Designing an antibody Fv against a Hymenobacter HigB family toxin

A largely helical protein surface that mixes aliphatic side chains with amides, hydroxyls and charges of both signs poses a problem of balance. Covering nonpolar carbon is generally favorable, but a polar group that loses its water needs a new partner. The target here, a HigB family toxin from a type II toxin-antitoxin system of Hymenobacter, presents such a surface to an antibody Fv.

The target sequence, which may be one domain of the protein, is: MVIIKLQPLRDFIAAYPDARASLSQWITTVEQADWGTPNELKSVYPNASLVANDRVVFNISGNRYRLVVLIIYRVRTVFIRFIGPHSAYDQLDVATV

The starting design is: VH: QVQLKQSDAELVKPGASVKISCKASGYYLTSHTMHWVKQKPEQGLDWIGYIFYLLDFEKYNEKFKDKVTLTADKSSSTASMHLNSLTSEDSAVYFCKRGLGIFDYWGQGTTLTVSS VL: DILMTQSHKFMSTSVGDRVSITCKASQDVKGFLAWYQQKPGRSPKVLIYSASKRYTGVPDRFTGSGSGTDFTLTISNVQSEDLTDYFCQQFNPDGYTFGVGTKLELK

Backbone model:
């Protein structure tokens, strides 16, 4: 998969350094993946949440952080839509971010 | 074109240290993982680790954790692997590789010979 | 660590034959499996990724199959240039491991 605009994750790590290892591992897994369907993604990340409008929510560093992406499976592309603490995520409309 | 150019073969004595370099061109070194792989003559491949410059993160195979240090220099577009306390078991060909899986960009390999 | 076992270090075949090289993982690799070809003095070349997908420019005589822990590289209509070394690799983010390789030789 191709991940578009990694800078928000770098900025997040500057503010939350304990996310560095988890986000680096997430990036390496996604770059290596060739997911054509949500089911292929779920086989690797069974705890990821599939949400409306092709959003996927990942848990980062256990339950501390939520990562929301938009995935266009046909072109193998992943867009970063939100990264933040669980409390900030709870106030989010995930389908429209 | 993506190209990875590795430093020349090295002949070193036991107990020494060595630095093997991998110069990247045709892409931004900082935005992709750089992996290192060891191959002993007539043997399989061992994954050593990777460096991800953008996130200031390195991951090592536990087998190489105390042997190897990975660095990257943005200004020269060069990733480097430092091996310490060399023994004959470190004699191998070493490859740099951009990413794993769907990318097939390998350096040409650097032969290290550790001999007394 | 996930151990990758290639049960045959050497396999004998003839030009035009069909040969299958096997690779077994010690645990589920979630389809994160690649096959490489390596000629003497050269860097490895990826043949197959995601267990069954051919890399760009790889001839269709190379086929990857299997899932979970059991994987196979099949070479149909073996050519003389195919008589070289083949490695499997798993690339789970917790560790990356290779099989010891299988050398394909002329019978």
């Amino acid at each position: 998969m191709v991940i578009i605009k990694l800078q928000p994750l770098r900025d997040f790590i500057a503010a939350y350094p304990d996310a560095r290892a988890s986000l680096s591992q997430w990036i390496t897994t996604v770059e290596q993946a060739d997911w054509g369907t949500p089911n292929e993604l779920k086989s690797v990340y069974p705890n990821a949440s599939l949400v409306a409008n092709d959003r996927v929510v990942f848990n980062i560093s256990g339950n501390r952080y939520r990562l929301v992406v938009l995935i266009i499976y046909r072109v193998r592309t992943v867009f970063i839509r939100f990264i933040g603490p669980h409390s900030a995520y709870d106030q989010l409309d995930v389908a429209t971010v | 074109q993506v190209q990875l150019k590795q430093s020349d073969a090295e002949l070193v004595k036991p107990g020494a240290s060595v630095k093997i370099s991998c110069k990247a061109s045709g892409y931004y070194l900082t935005s992709h993982t750089m992996h290192w792989v060891k191959q002993k003559p007539e043997q399989g491949l061992d994954w050593i680790g990777y460096i991800f410059y953008l996130l200031d993160f390195e991951k090592y195979n536990e087998k190489f954790k105390d042997k190897v240090t990975l660095t990257a220099d943005k200004s020269s577009s060069t990733a480097s692997m430092h091996l310490n306390s060399l023994t004959s078991e470190d004699s191998a060909v070493y490859f740099c590789k951009r990413g794993l899986g769907i990318f097939d960009y390998w350096g040409q390999g650097t032969t290290l010979t550790v001999s007394s | 660590d996930i151990l990758m076992t290639q049960s045959h270090k050497f396999m004998s075949t003839s030009v035009g034959d069909r040969v299958s090289i096997t690779c077994k993982a010690s645990q589920d690799v979630k389809g994160f499996l690649a096959w490489y070809q390596q000629k003497p003095g050269r860097s490895p070349k990826v043949l197959i990724y995601s267990a069954s997908k051919r890399y760009t420019g790889v001839p269709d005589r190379f086929t990857g199959s299997g899932s979970g822990t059991d994987f196979t590289l099949t070479i149909s209509n073996v050519q003389s240039e195919d008589l070289t070394d083949y490695f499997c690799q798993q690339f789970n983010p917790d560790g990356y491991t290779f099989g010891v390789g299988t050398k394909l030789e002329l019978k």

Binder residues are marked HC for the heavy chain or LC for the light chain, with sequential numbering along each chain. All structures and effects on binding are computed, not measured, and reflect how a structure prediction model judges the interface. Each trial edits the template, the best design so far, and is compared with it.

Trial 1 makes the edit HC Phe52Leu in CDR-H2, where the phenylalanine rests against target Ile27. The predicted effect is strongly positive, and the edit enters the template. Leucine keeps Ile27 and adds target Ser24, while HC Thr33 gains packing and a backbone hydrogen bond with target Glu31, and HC Tyr50 bonds to target Thr28. The smaller side chain may let the neighboring loops settle closer to the helix.

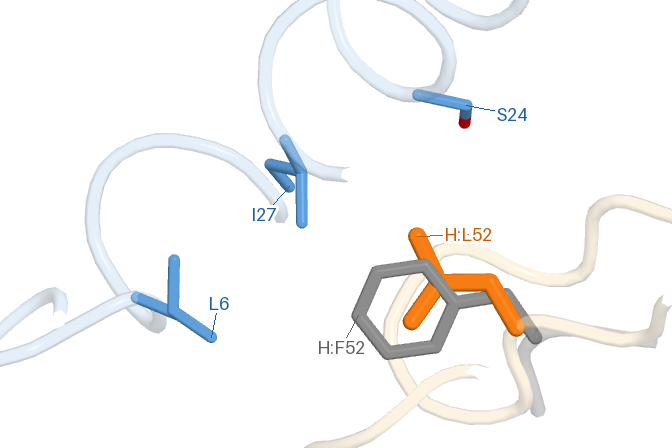
HC Phe52Leu, with the old side chain in gray, the new one in orange, and target Leu6, Ser24 and Ile27 in blue. Dashes in these pictures mark polar contacts in a single prediction; only those that persist from model to model count as bonds in the text.

Trial 2 tests HC Ile102Arg in CDR-H3, replacing a residue that lies against target Gln32. The edit is predicted to improve binding and is kept. Arginine now lies along target Arg76, HC Leu100 takes up Gln32, and HC Phe103 shifts from target Glu31 to Val2, although hydrogen bonds from HC Tyr50 and LC Phe91 are lost. Arginines can stack despite their like charges, so the new packing plausibly outweighs the repulsion.

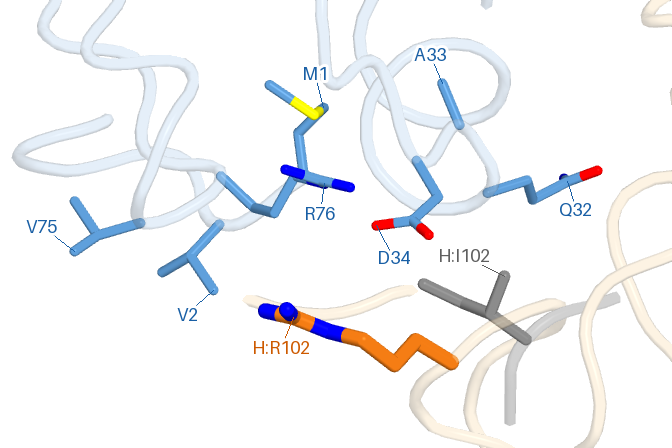
HC Ile102Arg among target residues including Val2, Gln32, Asp34 and Arg76.

Trial 3 combines HC Leu54Ser + LC Phe91Ile + LC Pro93Gln. The leucine, in CDR-H2, covers target Leu6 and Arg10, while the phenylalanine and proline, in CDR-L3, meet target Gln32 and Gln25 respectively. The modelled interface deteriorates, and the template stands. Serine retains a backbone hydrogen bond to Arg10 but loses the packing, isoleucine still meets Gln32, and glutamine only grazes target Thr29. Lost nonpolar contact is a likely cost, though no single edit can be blamed.

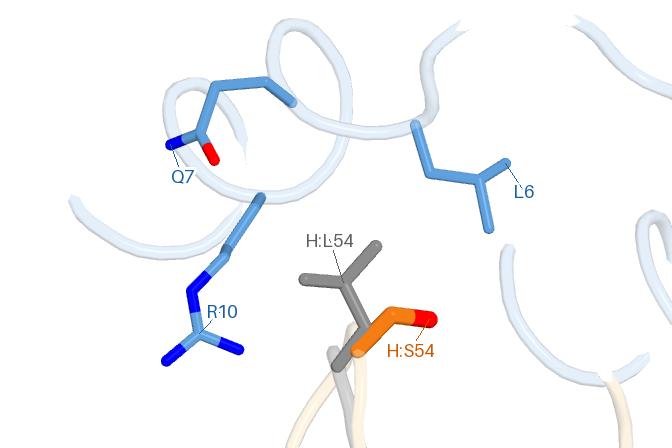
HC Leu54Ser beside target Leu6, Gln7 and Arg10.

Trial 4, LC Phe91Asp, replaces the ring against target Gln32 with a carboxylate. The edit is predicted to be harmful and is dropped. A backbone hydrogen bond to Gln32 replaces the packing, and LC Asp94 bonds to target Gln25. Either the missing ring or the added charge could be responsible.

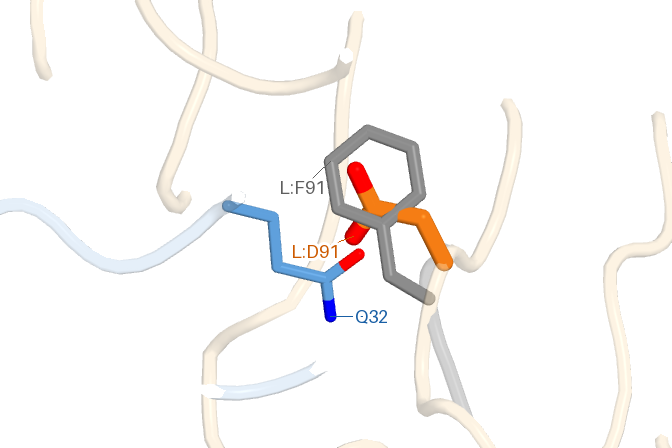
LC Phe91Asp beside target Gln32.

Trial 5 brings together HC Phe57Leu + LC Tyr49Phe + LC Pro93Gln. The CDR-H2 phenylalanine spans target Arg20, Ala21 and Ser24, the framework tyrosine packs and hydrogen bonds with target Asp34, and the proline meets target Gln25. The set is predicted to impair binding and is discarded. Leucine misses Ala21, the bond to Asp34 goes with the hydroxyl, and glutamine finds no lasting partner. HC Leu55 also loses its hold on target Ile13 and Arg20. Any of these losses may contribute.

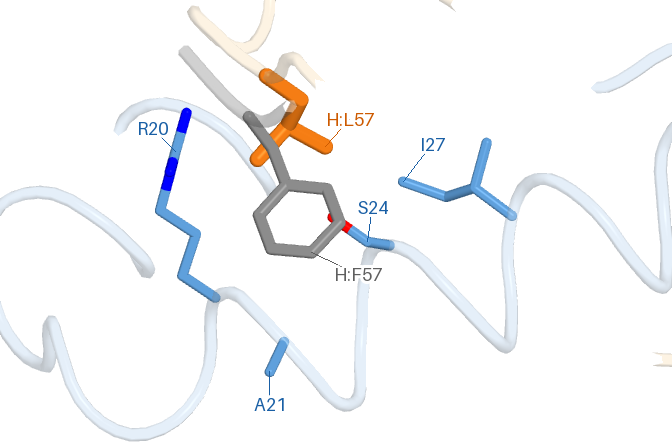
HC Phe57Leu with target Arg20, Ala21, Ser24 and Ile27.

Trial 6 returns to the ring against target Gln32 with LC Phe91Ala. The edit is predicted to be tolerated, but without a gain the template is unchanged. Alanine makes the same backbone hydrogen bond to Gln32 as aspartate does. The ring thus seems dispensable, and the penalty in trial 4 probably comes from the carboxylate, which is costly to withdraw from water.

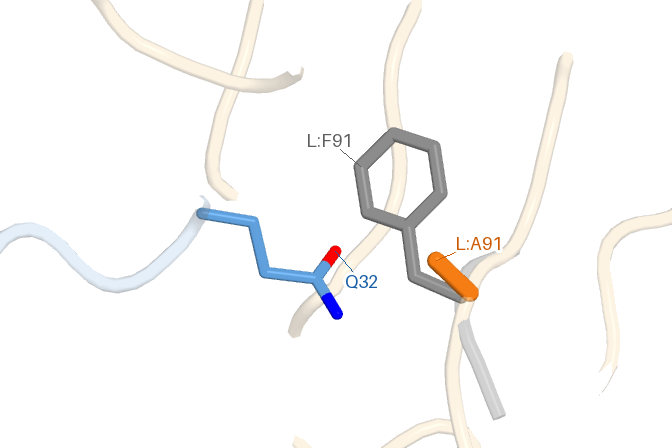
LC Phe91Ala beside target Gln32.

Trial 7 is HC Leu55Glu. This CDR-H2 leucine sits among target Leu9, Arg10, Ile13, Leu23, Ser24 and Ile27, with a backbone hydrogen bond to target Arg20. The edit is predicted to be severely damaging and is rejected. Glutamate merely brushes target Leu6 and Arg10, and new CDR-H1 contacts do not compensate. The groove between these helices is largely aliphatic and apparently cannot accommodate a charge, even with arginines at its rim.

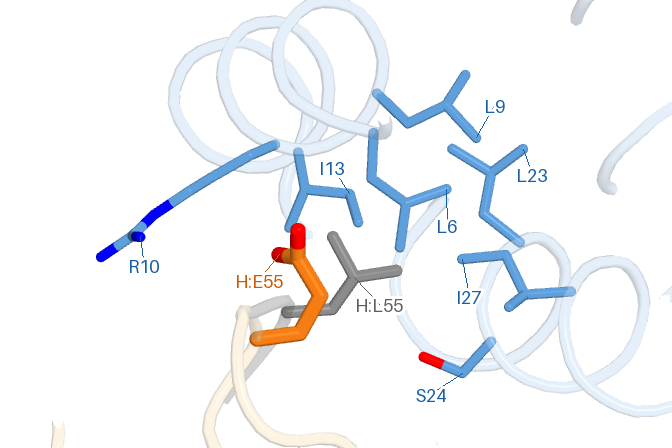
HC Leu55Glu with target Leu6, Leu9, Arg10, Ile13, Leu23, Ser24 and Ile27.

Trial 8 pairs LC Phe91Leu + LC Tyr96Arg in CDR-L3, where the phenylalanine leans on target Gln32 and the tyrosine hydrogen bonds to it. The predicted effect is neutral, and neither edit is kept. Both new residues bond to Gln32, leucine through its backbone, while HC Leu100 loses its contact there. The exchanges may roughly cancel.

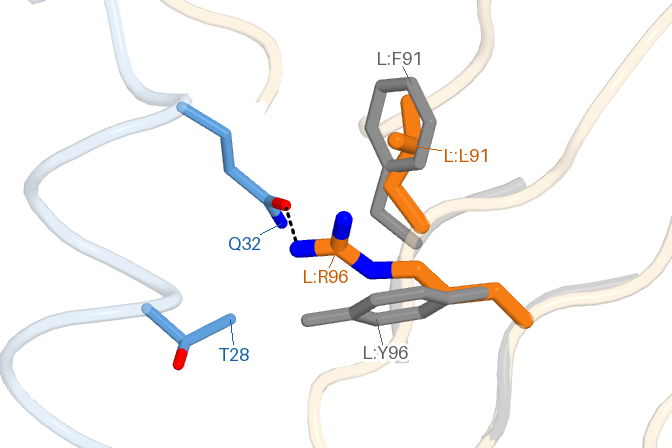
LC Phe91Leu + LC Tyr96Arg with target Thr28 and Gln32.

Trial 9 makes HC Leu100Val + LC Phe32His + LC Asp94Leu. The leucine contacts target Gln32, the CDR-L1 phenylalanine covers target Thr29, Gln32, Ala33 and Val44, and the aspartate has no regular partner. The predicted effect is negative, so the template stays. Valine preserves the Gln32 contact, but histidine only skims Val44 and the new leucine hardly reaches target Gln25. A smaller, more polar ring on a partly nonpolar patch is a plausible cause, though it is not tested alone.

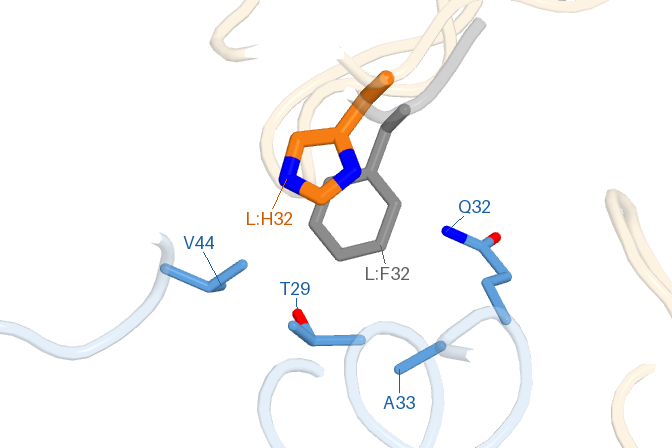
LC Phe32His with target Thr29, Gln32, Ala33 and Val44.

Trial 10 tests HC Thr33Asp + LC Pro93Phe. The CDR-H1 threonine packs against target Glu31 and bonds to it through backbone and side chain, and the proline lies on target Gln25. The modelled interface deteriorates sharply, and the pair is dropped. Aspartate loses those bonds and puts a negative charge near Glu31, while phenylalanine makes no consistent contact. Repulsion in place of hydrogen bonding probably contributes, but losing the proline may matter too.

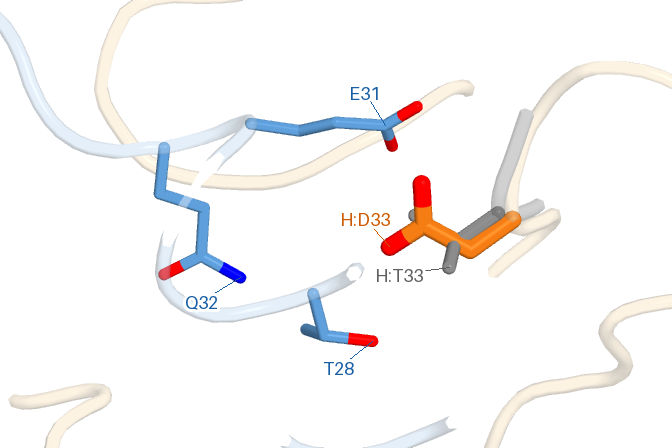
HC Thr33Asp with target Thr28, Glu31 and Gln32.

Trial 11 combines HC Leu54Ile + HC Leu100Asn. The first leucine touches target Leu6 and Arg10, and the second target Gln32. The pair is predicted to be advantageous, and both edits join the template. Isoleucine keeps Leu6 and the backbone hydrogen bond to Arg10, though not the packing on it, and asparagine still rests on Gln32. The contacts do not explain the gain or show which edit supplies it.

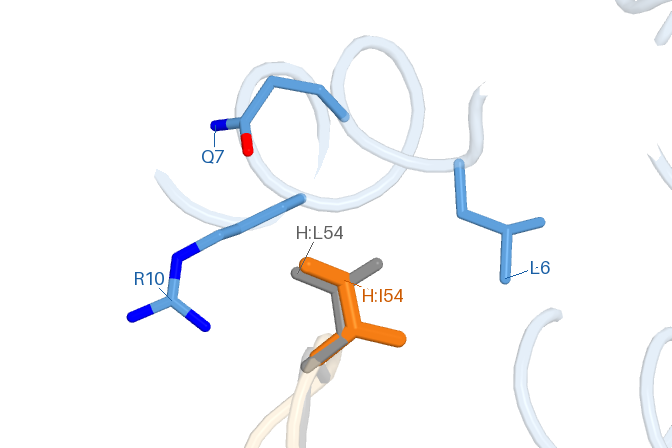
HC Leu54Ile beside target Leu6, Gln7 and Arg10.

Trial 12, HC Thr33Ile + LC Tyr49Ala, changes residues that pack and hydrogen bond with target Glu31 and Asp34 respectively. It is predicted to impair binding greatly and is not retained. Isoleucine lies against target Ile27, Thr28 and Glu31 without hydrogen bonding, and alanine falls short of Asp34. Added nonpolar contact seems a poor exchange for the polar partners of these carboxylates, although each edit's share is unknown.

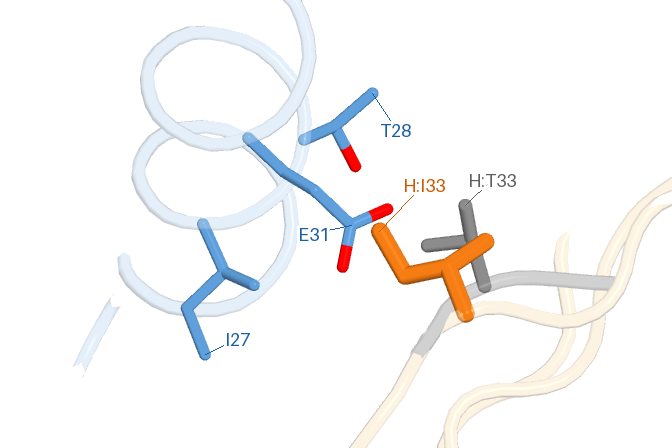
HC Thr33Ile with target Ile27, Thr28 and Glu31.

Trial 13 makes HC Ser31Lys + HC Thr33Tyr + LC Lys53Ser. The serine lightly touches target Leu6 and Glu31, the threonine bonds to Glu31, and the CDR-L2 lysine holds target Asp34 through packing, a salt bridge and a bond to its backbone. The predicted effect is strongly negative, leaving the template as it is. The new lysine has no stable contact, tyrosine only grazes Glu31, and the new serine hydrogen bonds to Asp34 without pairing its charge. LC Tyr49 also loses its bond to Asp34. Poorer engagement of both acids is again a likely reason.

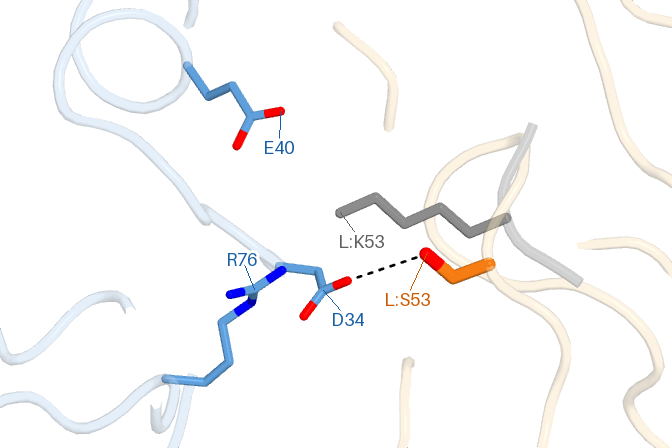
LC Lys53Ser with target Asp34, Glu40 and Arg76.

Trial 14 is HC Asp56Glu, at a CDR-H2 aspartate just within reach of target Arg10 and Arg20. The edit is predicted to be harmless but brings no clear gain, and the template stands. Glutamate lies against Arg10 and forms salt bridges with both arginines. Such bridges may only repay the cost of shedding water and ordering flexible side chains.

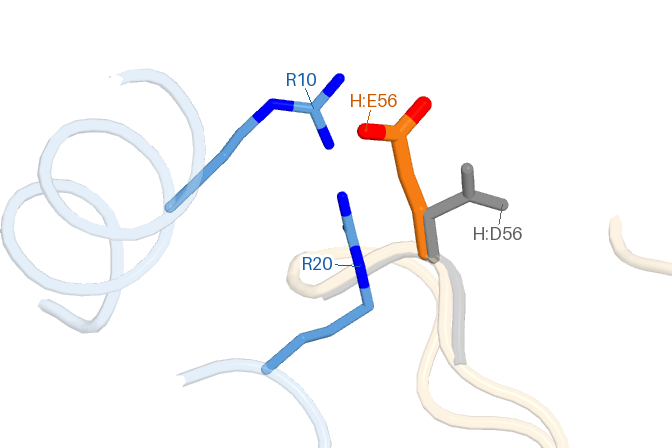
HC Asp56Glu with target Arg10 and Arg20.

Trial 15 combines HC His32Tyr + LC Phe91Ala + LC Pro93Asn. The histidine brushes target Glu31, the phenylalanine meets target Gln32, and the proline meets target Gln25. The modelled interface is about as good as before, and no edit is carried forward. Tyrosine stays peripheral, alanine bonds to Gln32 through its backbone, and asparagine keeps Gln25 while bonding to target Thr29. These bonds may offset packing lost from CDR-H3.

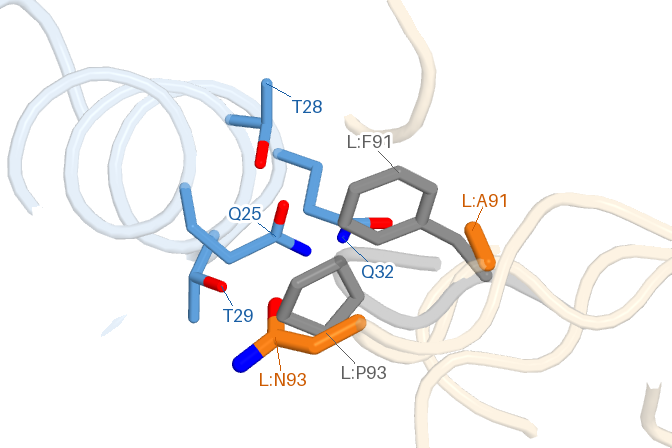
LC Pro93Asn + LC Phe91Ala with target Gln25, Thr28, Thr29 and Gln32.

Trial 16 tests LC Tyr96Trp, whose tyrosine in the current template only skims target Gln32. The edit is predicted to be tolerated, with no change of template. Tryptophan touches Gln32 just as lightly, while CDR-H3 trades some packing for backbone hydrogen bonds. This side chain probably contributes little, consistent with the arginine in trial 8.

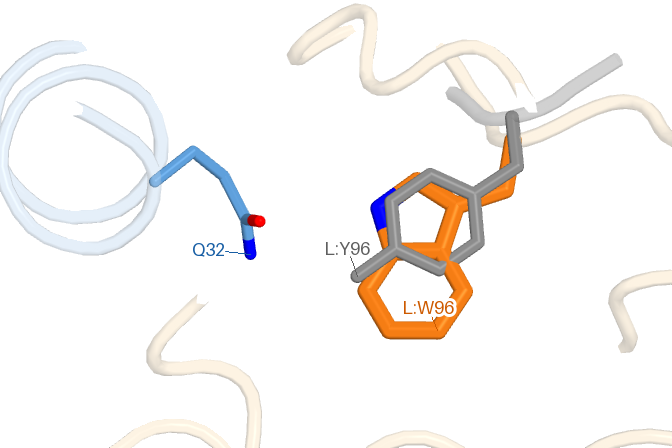
LC Tyr96Trp beside target Gln32.

Trial 17 makes HC Ser31Leu + HC Asp56Glu + HC Gly101Ala. The old contacts are all faint: serine with target Leu6 and Glu31, aspartate with target Arg10 and Arg20, and glycine with target Gln32. The modelled interface improves, and all three edits enter the template. Leucine only grazes Leu6, while glutamate packs and forms a salt bridge with Arg10. Alanine rests on Gln32 and bonds backbone to backbone with Glu31, and HC Asn100 moves from Gln32 to Glu31 and bonds to the backbone of target Met1. Since the glutamate alone is neutral, the gain presumably needs at least one other edit, perhaps alanine steadying CDR-H3.

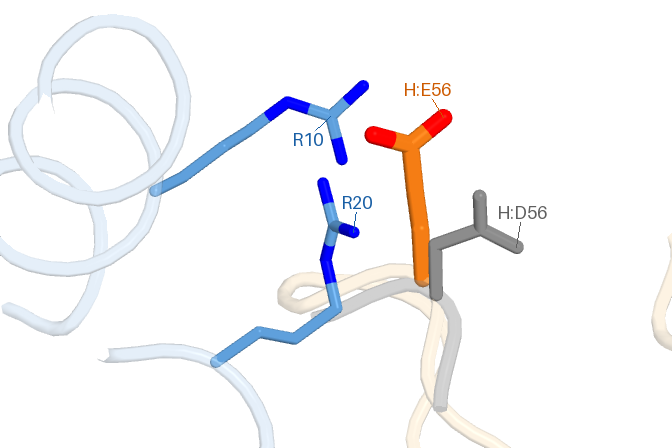
HC Asp56Glu beside target Arg10 and Arg20.

Trial 18, LC Asp94Glu, lengthens a CDR-L3 side chain that now hydrogen bonds to target Gln25. Predicted binding is essentially unchanged, and the edit is left out. Glutamate only brushes Gln25, while LC Tyr96 gains a bond to target Thr28, possibly an even trade.

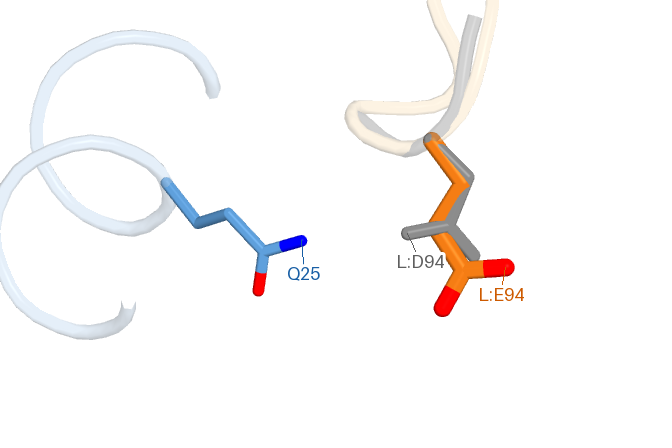
LC Asp94Glu beside target Gln25.

The best design overall comes from trial 17 and carries HC Ser31Leu + HC Phe52Leu + HC Leu54Ile + HC Asp56Glu + HC Leu100Asn + HC Gly101Ala + HC Ile102Arg, with the LC unchanged. Its interface is confidently modelled and is predicted to be far better than the starting one.

Its sequence is: VH: QVQLKQSDAELVKPGASVKISCKASGYYLTLHTMHWVKQKPEQGLDWIGYILYILEFEKYNEKFKDKVTLTADKSSSTASMHLNSLTSEDSAVYFCKRGNARFDYWGQGTTLTVSS VL: DILMTQSHKFMSTSVGDRVSITCKASQDVKGFLAWYQQKPGRSPKVLIYSASKRYTGVPDRFTGSGSGTDFTLTISNVQSEDLTDYFCQQFNPDGYTFGVGTKLELK

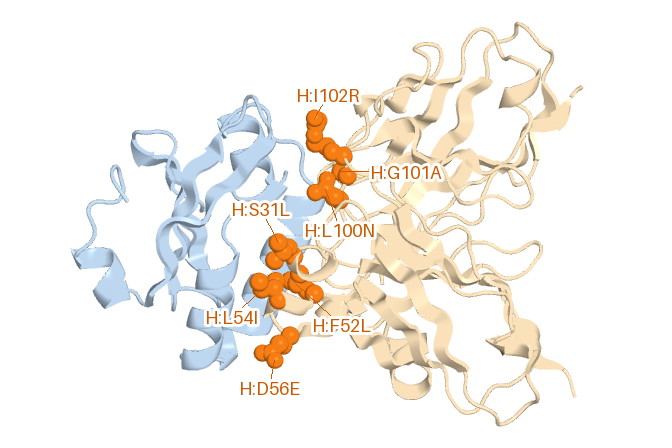
The final complex, with the target in pale blue, the binder in pale orange, and side chains that differ from the start as orange spheres.

For this target, the predictions favor a nonpolar CDR-H2 against the helices. HC Leu55 fills the groove lined by target Leu9, Ile13, Leu23 and Ile27, and leucine is much preferred to phenylalanine at HC position 52. Combined edits suggest an aliphatic residue at HC position 54 and phenylalanine at HC position 57 and LC position 32.

Around the target's acids, the predictions favor polar partners: HC Thr33 for Glu31, and LC Tyr49 and LC Lys53 for Asp34, although these residues are only ever changed alongside others. HC Arg102 also forms a salt bridge with Asp34 in the final model, while HC Asn100 and HC Ala101 bond to the target backbone. LC position 91 accepts nonpolar residues of different sizes, and LC position 96 appears permissive.

The changes to avoid are a carboxylate at HC position 55 or LC position 91 and, less certainly, an acidic or bulky replacement for HC Thr33 or the removal of partners for target Asp34. An extra salt bridge to the target's arginines is not, by itself, predicted to help.